Mutating a nanobody against an Amycolatopsis three-helix bundle protein

The target was a three-helix bundle dimerization domain-containing protein from Amycolatopsis, possibly just one domain of it: MTDAHTIGDISSGQLEGRLAALTDRLARSYPAVPPDTVIRLVLNESGRFTYARVRSFVHILVERAARKQLDQRLTRS

The starting binder was a 113-residue nanobody (VHH): EVQLVESGGGVVQPGGSLRLSCVASRIIVEDNIMAWYRQTPGNQRDWLATISPQGVKLYADSVKGRFTVSRDNAKNTVYLQMNSLRPEDTALYYCRDLDDGYWGQGTLVTVSS

This is the structural model for those sequences.
Amino acid sequence: MTDAHTIGDISSGQLEGRLAALTDRLARSYPAVPPDTVIRLVLNESGRFTYARVRSFVHILVERAARKQLDQRLTRS
Amino acid sequence: EVQLVESGGGVVQPGGSLRLSCVASRIIVEDNIMAWYRQTPGNQRDWLATISPQGVKLYADSVKGRFTVSRDNAKNTVYLQMNSLRPEDTALYYCRDLDDGYWGQGTLVTVSS
């Protein structure tokens, strides 16, 4: 296995901790969005990466996708 | 009609444990984001824990390490295992289908010496 970027993999508990921290940050960044909506969005986006080869990046990808959708919600209002 | 029925509440001493159950009808818990909340008088409902269809679990900081959410898909049931209970955990506990917005009726937990 060729690994151009050595990225330590993380446990499912560490992933969950990172997603929880992301959820808190997003709720603070988008106070007009109900917290329940932020939780649901983070979990829905994380489901797209269930089979990700390297779990340590999942929260970064989830954050990018979630911010895009949250920004779109605000511009549609 | 969709129903979420919580059970397992009761009176327990500080440091004790309880397991709450939420039996769902007319929705599939495996297919929905399911959550637990609690409410004290005069306050809004506080989110505690969530489990996704993929099994990803999130916890509020106030309960992390003490509470565990899980489910039994064959019984269409969600659980909240509560350990190391404190008087401040005294509240009415609700199960919620976060995707569709349904709430249960709640089950009362009292932590008192």

The site lay mainly on two helical stretches of the target, Leu15 to Asp24 and Asp36 to Gly47. Its Leu15, Leu19, Ala20, Ile39 and Leu43 offered a hydrophobic surface, with charges at Glu16, Asp24, Asp36 and Arg40. The nanobody met it with all three CDRs and some framework residues. Numbering is sequential along each chain and follows no antibody scheme.

All structures and binding effects here are model predictions, not experimental findings. Each variant was built on and compared with the baseline, meaning the best design up to that point.

Flagging p.Leu98Met in CDR3: it was predicted to be tighter than the baseline. Leucine had rested against the target's Asp36, Ile39 and Arg40, while methionine kept only Asp36 and Ile39. The contacts alone did not explain the gain, though an unbranched, flexible chain may have fitted more comfortably. Met98 was carried forward.

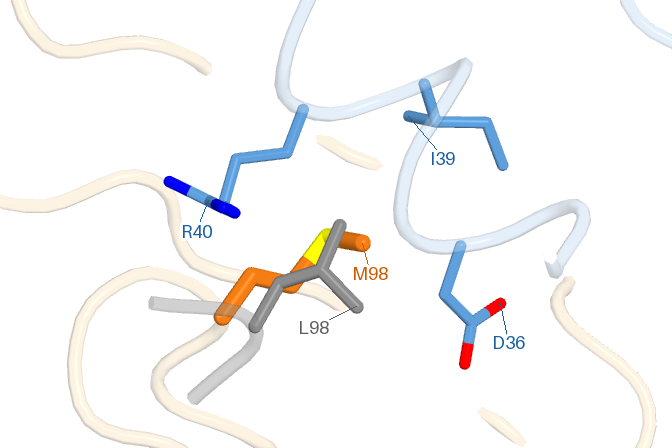
The p.Leu98Met mutation, with the old side chain in gray, the new one in orange and target residues Asp36, Ile39 and Arg40 in blue. The close-ups each come from a single predicted structure, whose polar contacts are dashed; the text follows the consensus of the predictions, so the two can differ.

In simulations of the complex, the p.Gly55Lys variant was predicted to bind about as favorably as the baseline. Both residues at this CDR2 position only grazed the target's Glu16. The binder's Lys57 gained a salt bridge to that glutamate, but with no clear net benefit, so Gly55 stayed.

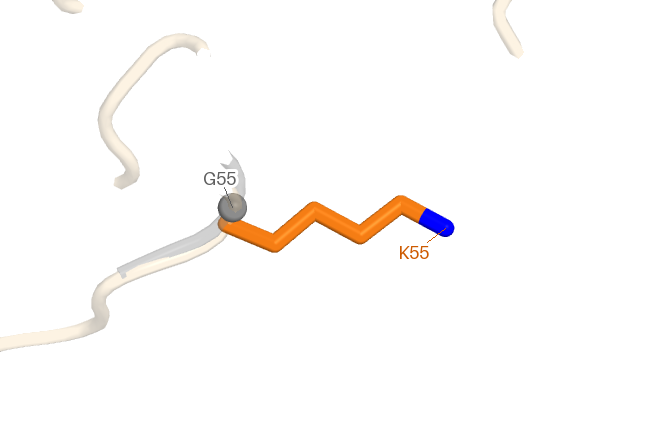
The p.Gly55Lys mutation, with no target residue close enough to be drawn.

Another CDR2 change was made to the binder, p.Leu58Ile, and the computed outcome was essentially no change in binding. Isoleucine preserved leucine's packing against the target's Leu19, Ala20 and Leu43 and added Thr23. The binder's Met98 also gained packing and a backbone hydrogen bond with target Arg40. Extra contacts did not amount to a better design, and Leu58 was retained.

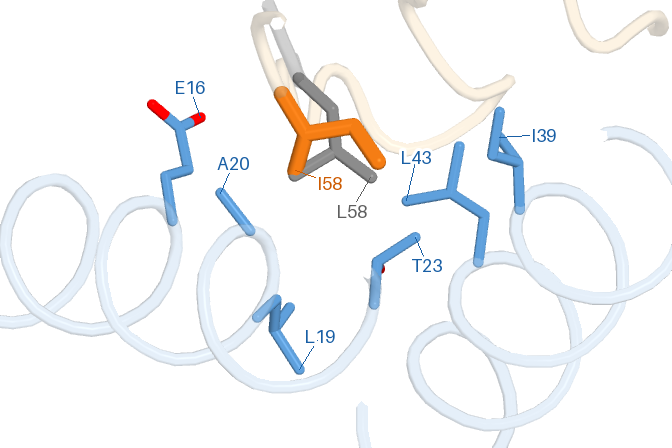
The p.Leu58Ile mutation among target residues including Leu19, Ala20, Thr23 and Leu43.

Predicted affinity after p.Val56Ser + p.Asp99Glu stood far below that of the baseline. Val56 in CDR2 had leaned on the target's Leu43, and Asp99 in CDR3 had brushed its Arg40 and Asn44. The variant could not be placed reliably on the target. Losing a hydrophobic contact was a plausible cause, but the two mutations could not be judged separately.

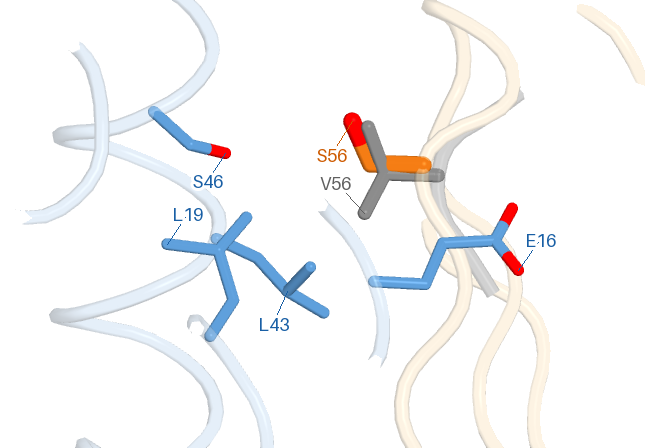
The p.Val56Ser mutation with target residues Glu16, Leu19, Leu43 and Ser46.

Let's talk about p.Val29Leu + p.Val56Met, which helped predicted binding. Position 29 in CDR1 made no lasting target contact with either side chain. At position 56, methionine kept valine's contact with target Leu43 and reached across to Leu15, Glu16 and Leu19, while the binder's Met98 lost its packing against target Ile39. Spanning both helices looked the likelier source of the gain, although neither mutation was tested alone. Both entered the baseline.

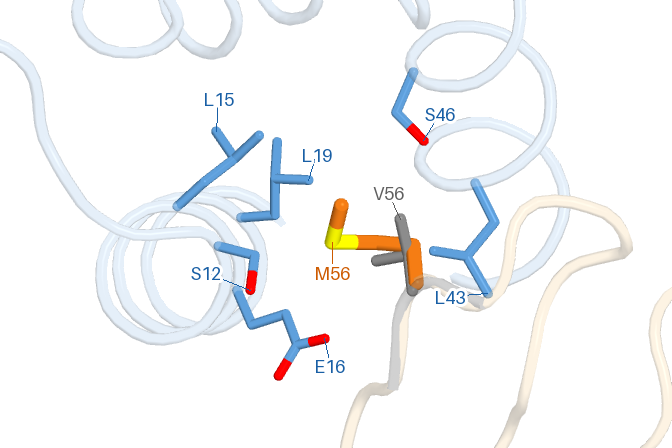
The p.Val56Met mutation among target residues including Leu15, Glu16, Leu19 and Leu43.

Flagging p.Pro53Ser: it was modelled as looser than the baseline. Neither residue held a steady contact with the target, so the interface offered no direct explanation. Proline's restricted backbone may have helped keep CDR2 in shape.

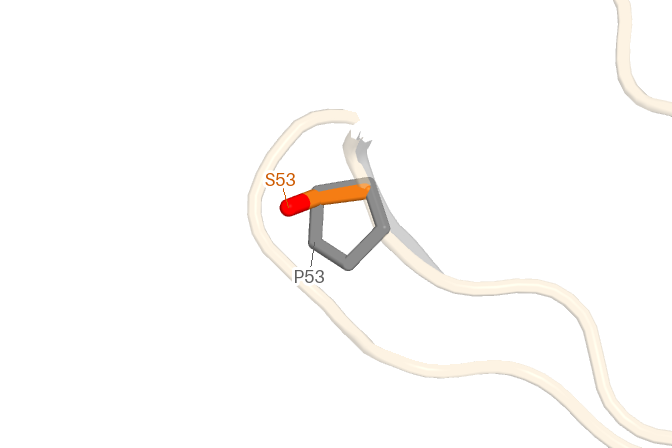
The p.Pro53Ser mutation, with no target residue near enough to show.

In simulations, the p.Ser52Ala variant was predicted to bind less favorably than the baseline. Alanine sat against the target's Leu43 just as serine had, leaving the decline unexplained by contacts. Perhaps the serine hydroxyl supported the CDR2 loop itself.

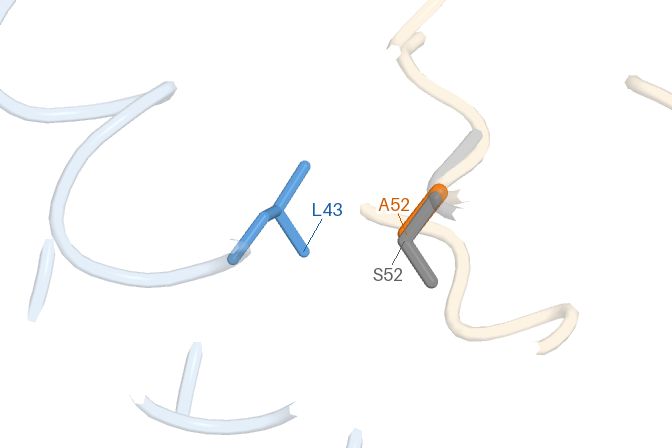
The p.Ser52Ala mutation beside target residue Leu43.

A double change was made to CDR2, p.Lys57Asn + p.Leu58Val, and the predicted outcome was a steep decline. Lys57 had made a backbone hydrogen bond to target Glu16, and Leu58 had covered the target's Leu19, Ala20 and Leu43. No trustworthy binding arrangement emerged. Since isoleucine had been tolerated at position 58, valine may have been too short, though the lysine replacement could also have been responsible.

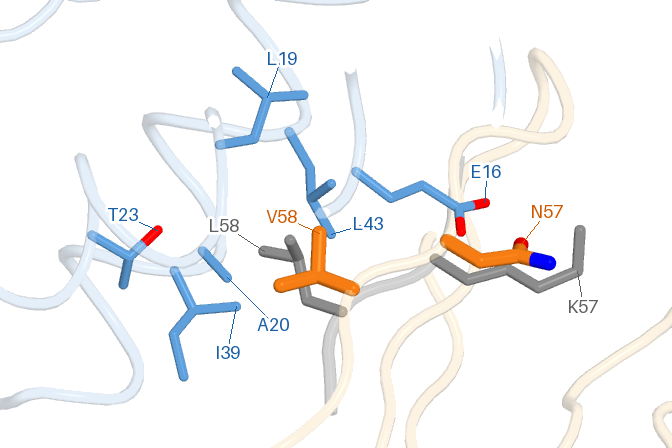
The p.Lys57Asn + p.Leu58Val mutations with target residues including Glu16, Leu19, Ala20 and Leu43.

Computed affinity after p.Met98Glu fell far below that of the baseline. Met98 had lain against the target's Asp36, whereas the variant's position on the target was uncertain. Putting a carboxylate beside that aspartate probably introduced repulsion where a neutral chain had fitted.

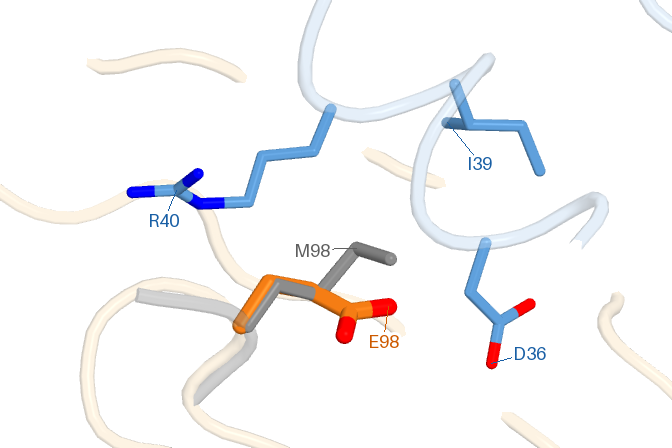
The p.Met98Glu variant laid onto the earlier design's pose, with target residues Asp36, Ile39 and Arg40.

Let's turn to p.Ser52Gly + p.Leu58Asn, which badly hurt modelled binding. Both original residues had touched the target's Leu43, and Leu58 had also reached its Leu19 and Ala20. No dependable complex was obtained. A polar amide would be a poor match for that greasy patch, and glycine could have loosened the loop, but their shares of the loss were unknown.

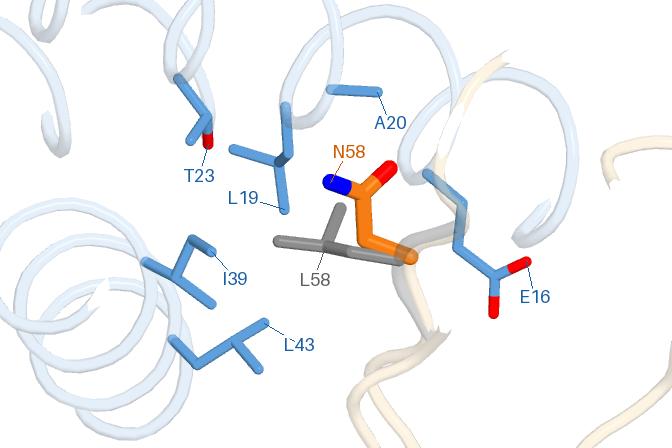
The p.Leu58Asn mutation laid onto the earlier design's pose, with target residues including Leu19, Ala20 and Leu43.

Flagging p.Ile33Tyr in CDR1: it was predicted to be far looser than the baseline. Tyrosine kept isoleucine's packing against target Arg40 and Leu43 and added a hydrogen bond to Asn44. However, the binder's Tyr37, Ser52 and Met56 lost their packing against target Asp36, Leu43 and Leu15, respectively. The bulky ring may have propped the surfaces apart, costing more than the hydrogen bond repaid.

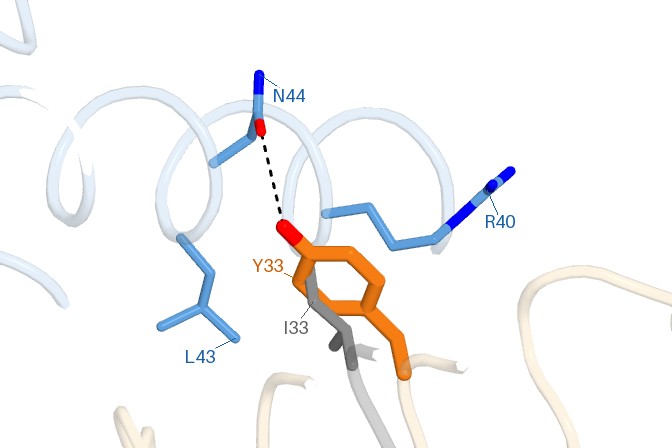
The p.Ile33Tyr mutation with target residues Arg40, Leu43 and Asn44.

In the simulated complex, the p.Asp99Tyr variant was computed to bind far less favorably than the baseline. By this stage the baseline's Asp99 formed a salt bridge with target Arg40. Tyrosine removed the charge that pairing needed, which may be why the variant found no convincing placement.

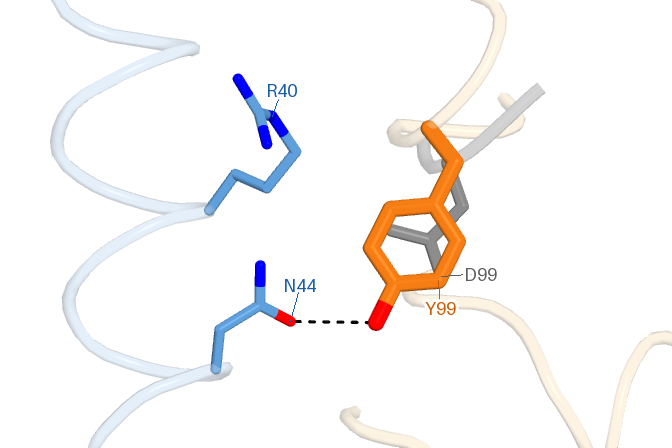
The p.Asp99Tyr mutation with target residues Arg40 and Asn44.

The binder was changed by p.Met56Glu, and the computed outcome was a large decline. Methionine had nestled against the target's Leu15, Glu16, Leu19 and Leu43, while the variant gave no reliable structure of the complex. Glutamate has similar reach, but burying its charge among leucines and beside another glutamate was probably costly.

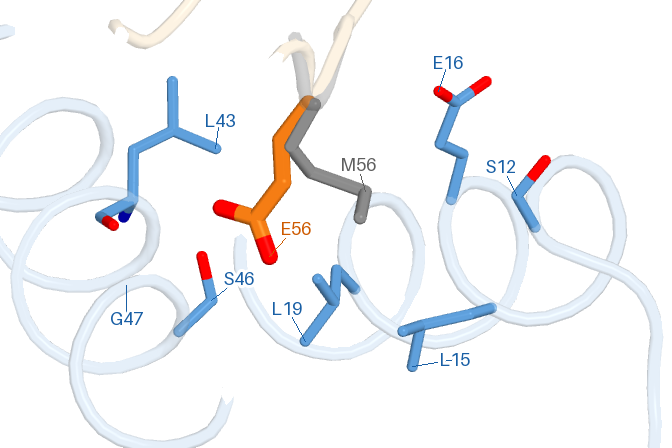
The p.Met56Glu variant laid onto the earlier design's pose, with target residues including Leu15, Glu16, Leu19 and Leu43.

Expected affinity after p.Met56Val + p.Met98Leu stood below that of the baseline. This pair restored two starting residues while keeping the binder's Leu29. Val56 reached only target Leu43, and Leu98 exchanged packing against target Asp36 for glancing contact with Ile39 and Arg40. The binder's Asp99 also lost its salt bridge. The result supported the two methionines together, without apportioning credit.

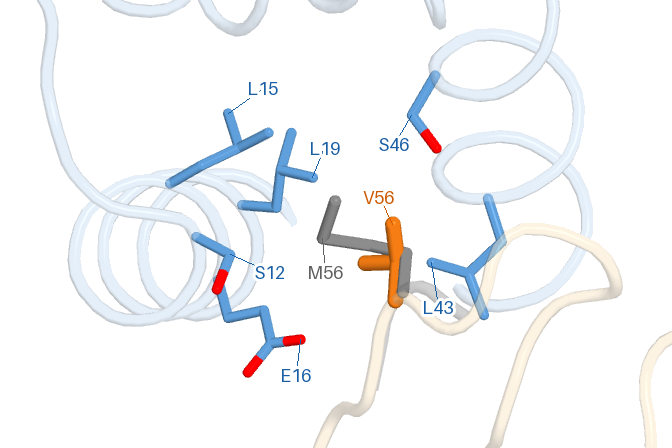
The p.Met56Val mutation among target residues including Leu15, Glu16, Leu19 and Leu43.

Let's look at p.Asp99Arg, which severely hurt predicted binding. The salt bridge to target Arg40 disappeared, and the new arginine made no persistent target contact. Together with the tyrosine result, this suggested that the negative charge mattered, with reversal possibly adding repulsion.

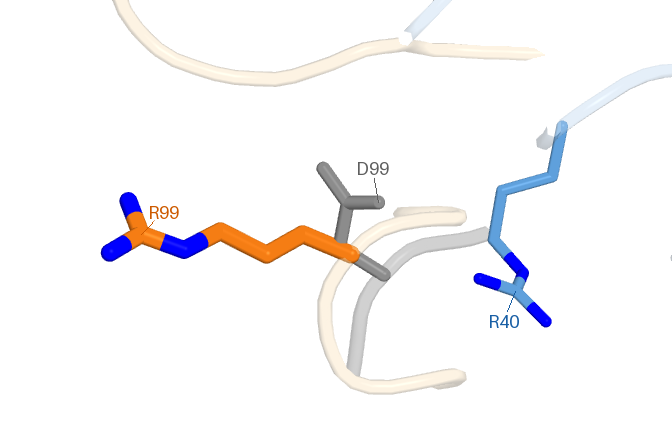
The p.Asp99Arg mutation with target residue Arg40.

Flagging p.Thr50Ser in the binder's CDR2: it was computed to be tighter than the baseline. Threonine had pressed against the target's Ile39 and Leu43, which serine only skimmed, while the binder's Met98 regained packing against Ile39. Removing a methyl group may have let neighboring side chains settle more closely. Ser50 joined the baseline.

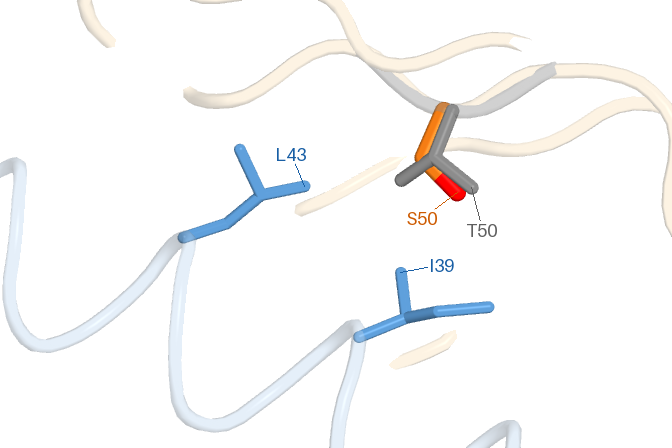
The p.Thr50Ser mutation with target residues Ile39 and Leu43.

In simulations, the p.Met98Ile variant was predicted to bind far less favorably than the new baseline. Met98 had contacted target Asp36 and Ile39 and made a backbone hydrogen bond to Arg40, whereas isoleucine merely rested against Arg40. The binder's Tyr37 lost its packing against target Asp36, and its Lys57 lost a salt bridge to target Glu16 that this baseline had. Even the like-charge pairing of binder Asp61 and target Asp24 disappeared. Such scattered changes suggested that branching near the backbone had shifted the whole binder.

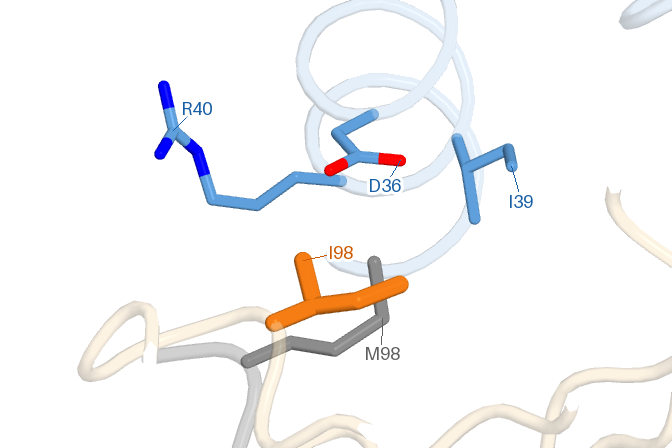
The p.Met98Ile mutation with target residues Asp36, Ile39 and Arg40.

Modelled affinity after p.Gln54Leu + p.Asp99Leu stood far below that of the baseline. Gln54 in CDR2 had lain against the target's Gly47 and Thr50, and Asp99 had paired with its Arg40. The variant's binding geometry was unresolved. Losing that charge pair would fit the earlier results at position 99, but the effect of Leu54 remained unknown.

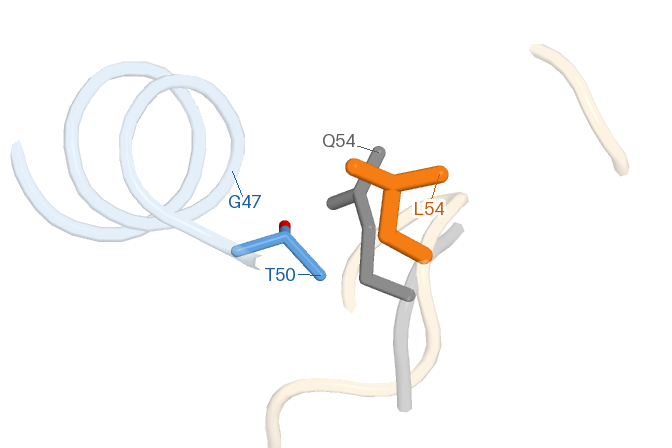
The p.Gln54Leu mutation with target residues Gly47 and Thr50.

Let's talk about p.Met56Phe + p.Met98Gln, which greatly hurt predicted binding. Phe56 kept target Leu15 and Leu19 and picked up Ser46, but let go of Glu16 and Leu43. Gln98 only packed against target Arg40, giving up Asp36, Ile39 and the backbone hydrogen bond, and the binder's Asp99 lost its salt bridge. The rigid ring, the polar amide or both may have fitted poorly where methionine could adapt.

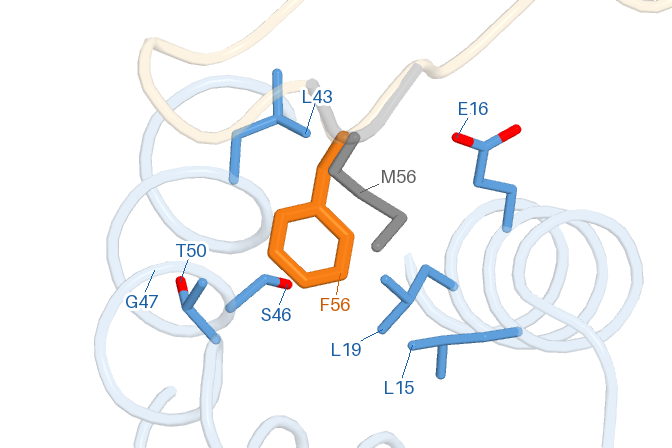
The p.Met56Phe mutation among target residues including Leu15, Glu16, Leu19, Leu43 and Ser46.

The best design overall carried p.Val29Leu + p.Thr50Ser + p.Val56Met + p.Leu98Met. It had a confidently modelled interface and was predicted to bind far better than the starting nanobody.

Its sequence was: EVQLVESGGGVVQPGGSLRLSCVASRIILEDNIMAWYRQTPGNQRDWLASISPQGMKLYADSVKGRFTVSRDNAKNTVYLQMNSLRPEDTALYYCRDMDDGYWGQGTLVTVSS

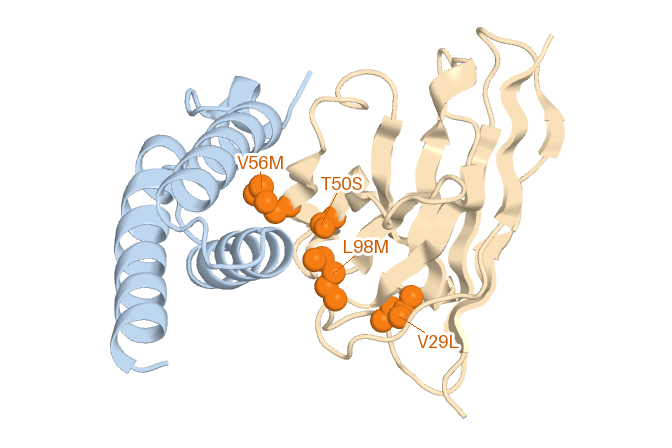
The whole final complex, with the target in pale blue, the binder in pale orange and the side chains that differ from the start as orange spheres.

For this target, the predictions favored hydrophobic coverage of both helices. The binder's Met56 and Leu58 covered the patch around target Leu19 and Leu43, with isoleucine about as good at position 58. Its Ile33 met target Arg40 and Leu43, while its Trp47 and Met98 met target Ile39. Flexible, unbranched methionine was the preferred residue among those tried at positions 56 and 98. Nearby in CDR2, the predictions preferred a small serine at 50, serine at 52 and proline at 53.

Around that core, the favored design matched the target's charges, pairing binder Lys57 with Glu16, Arg96 with Asp36 and Asp99 with Arg40. Binder Tyr37 also hydrogen-bonded to target Asp36. Of these binder residues, only Asp99 was mutated alone, and both replacements fared far worse. The predictions argued against removing that acid, placing an acid at 56 or 98, using isoleucine at 98 or putting a large ring at 33. Shorter or polar residues at 58 also looked risky, though they were tried only in pairs.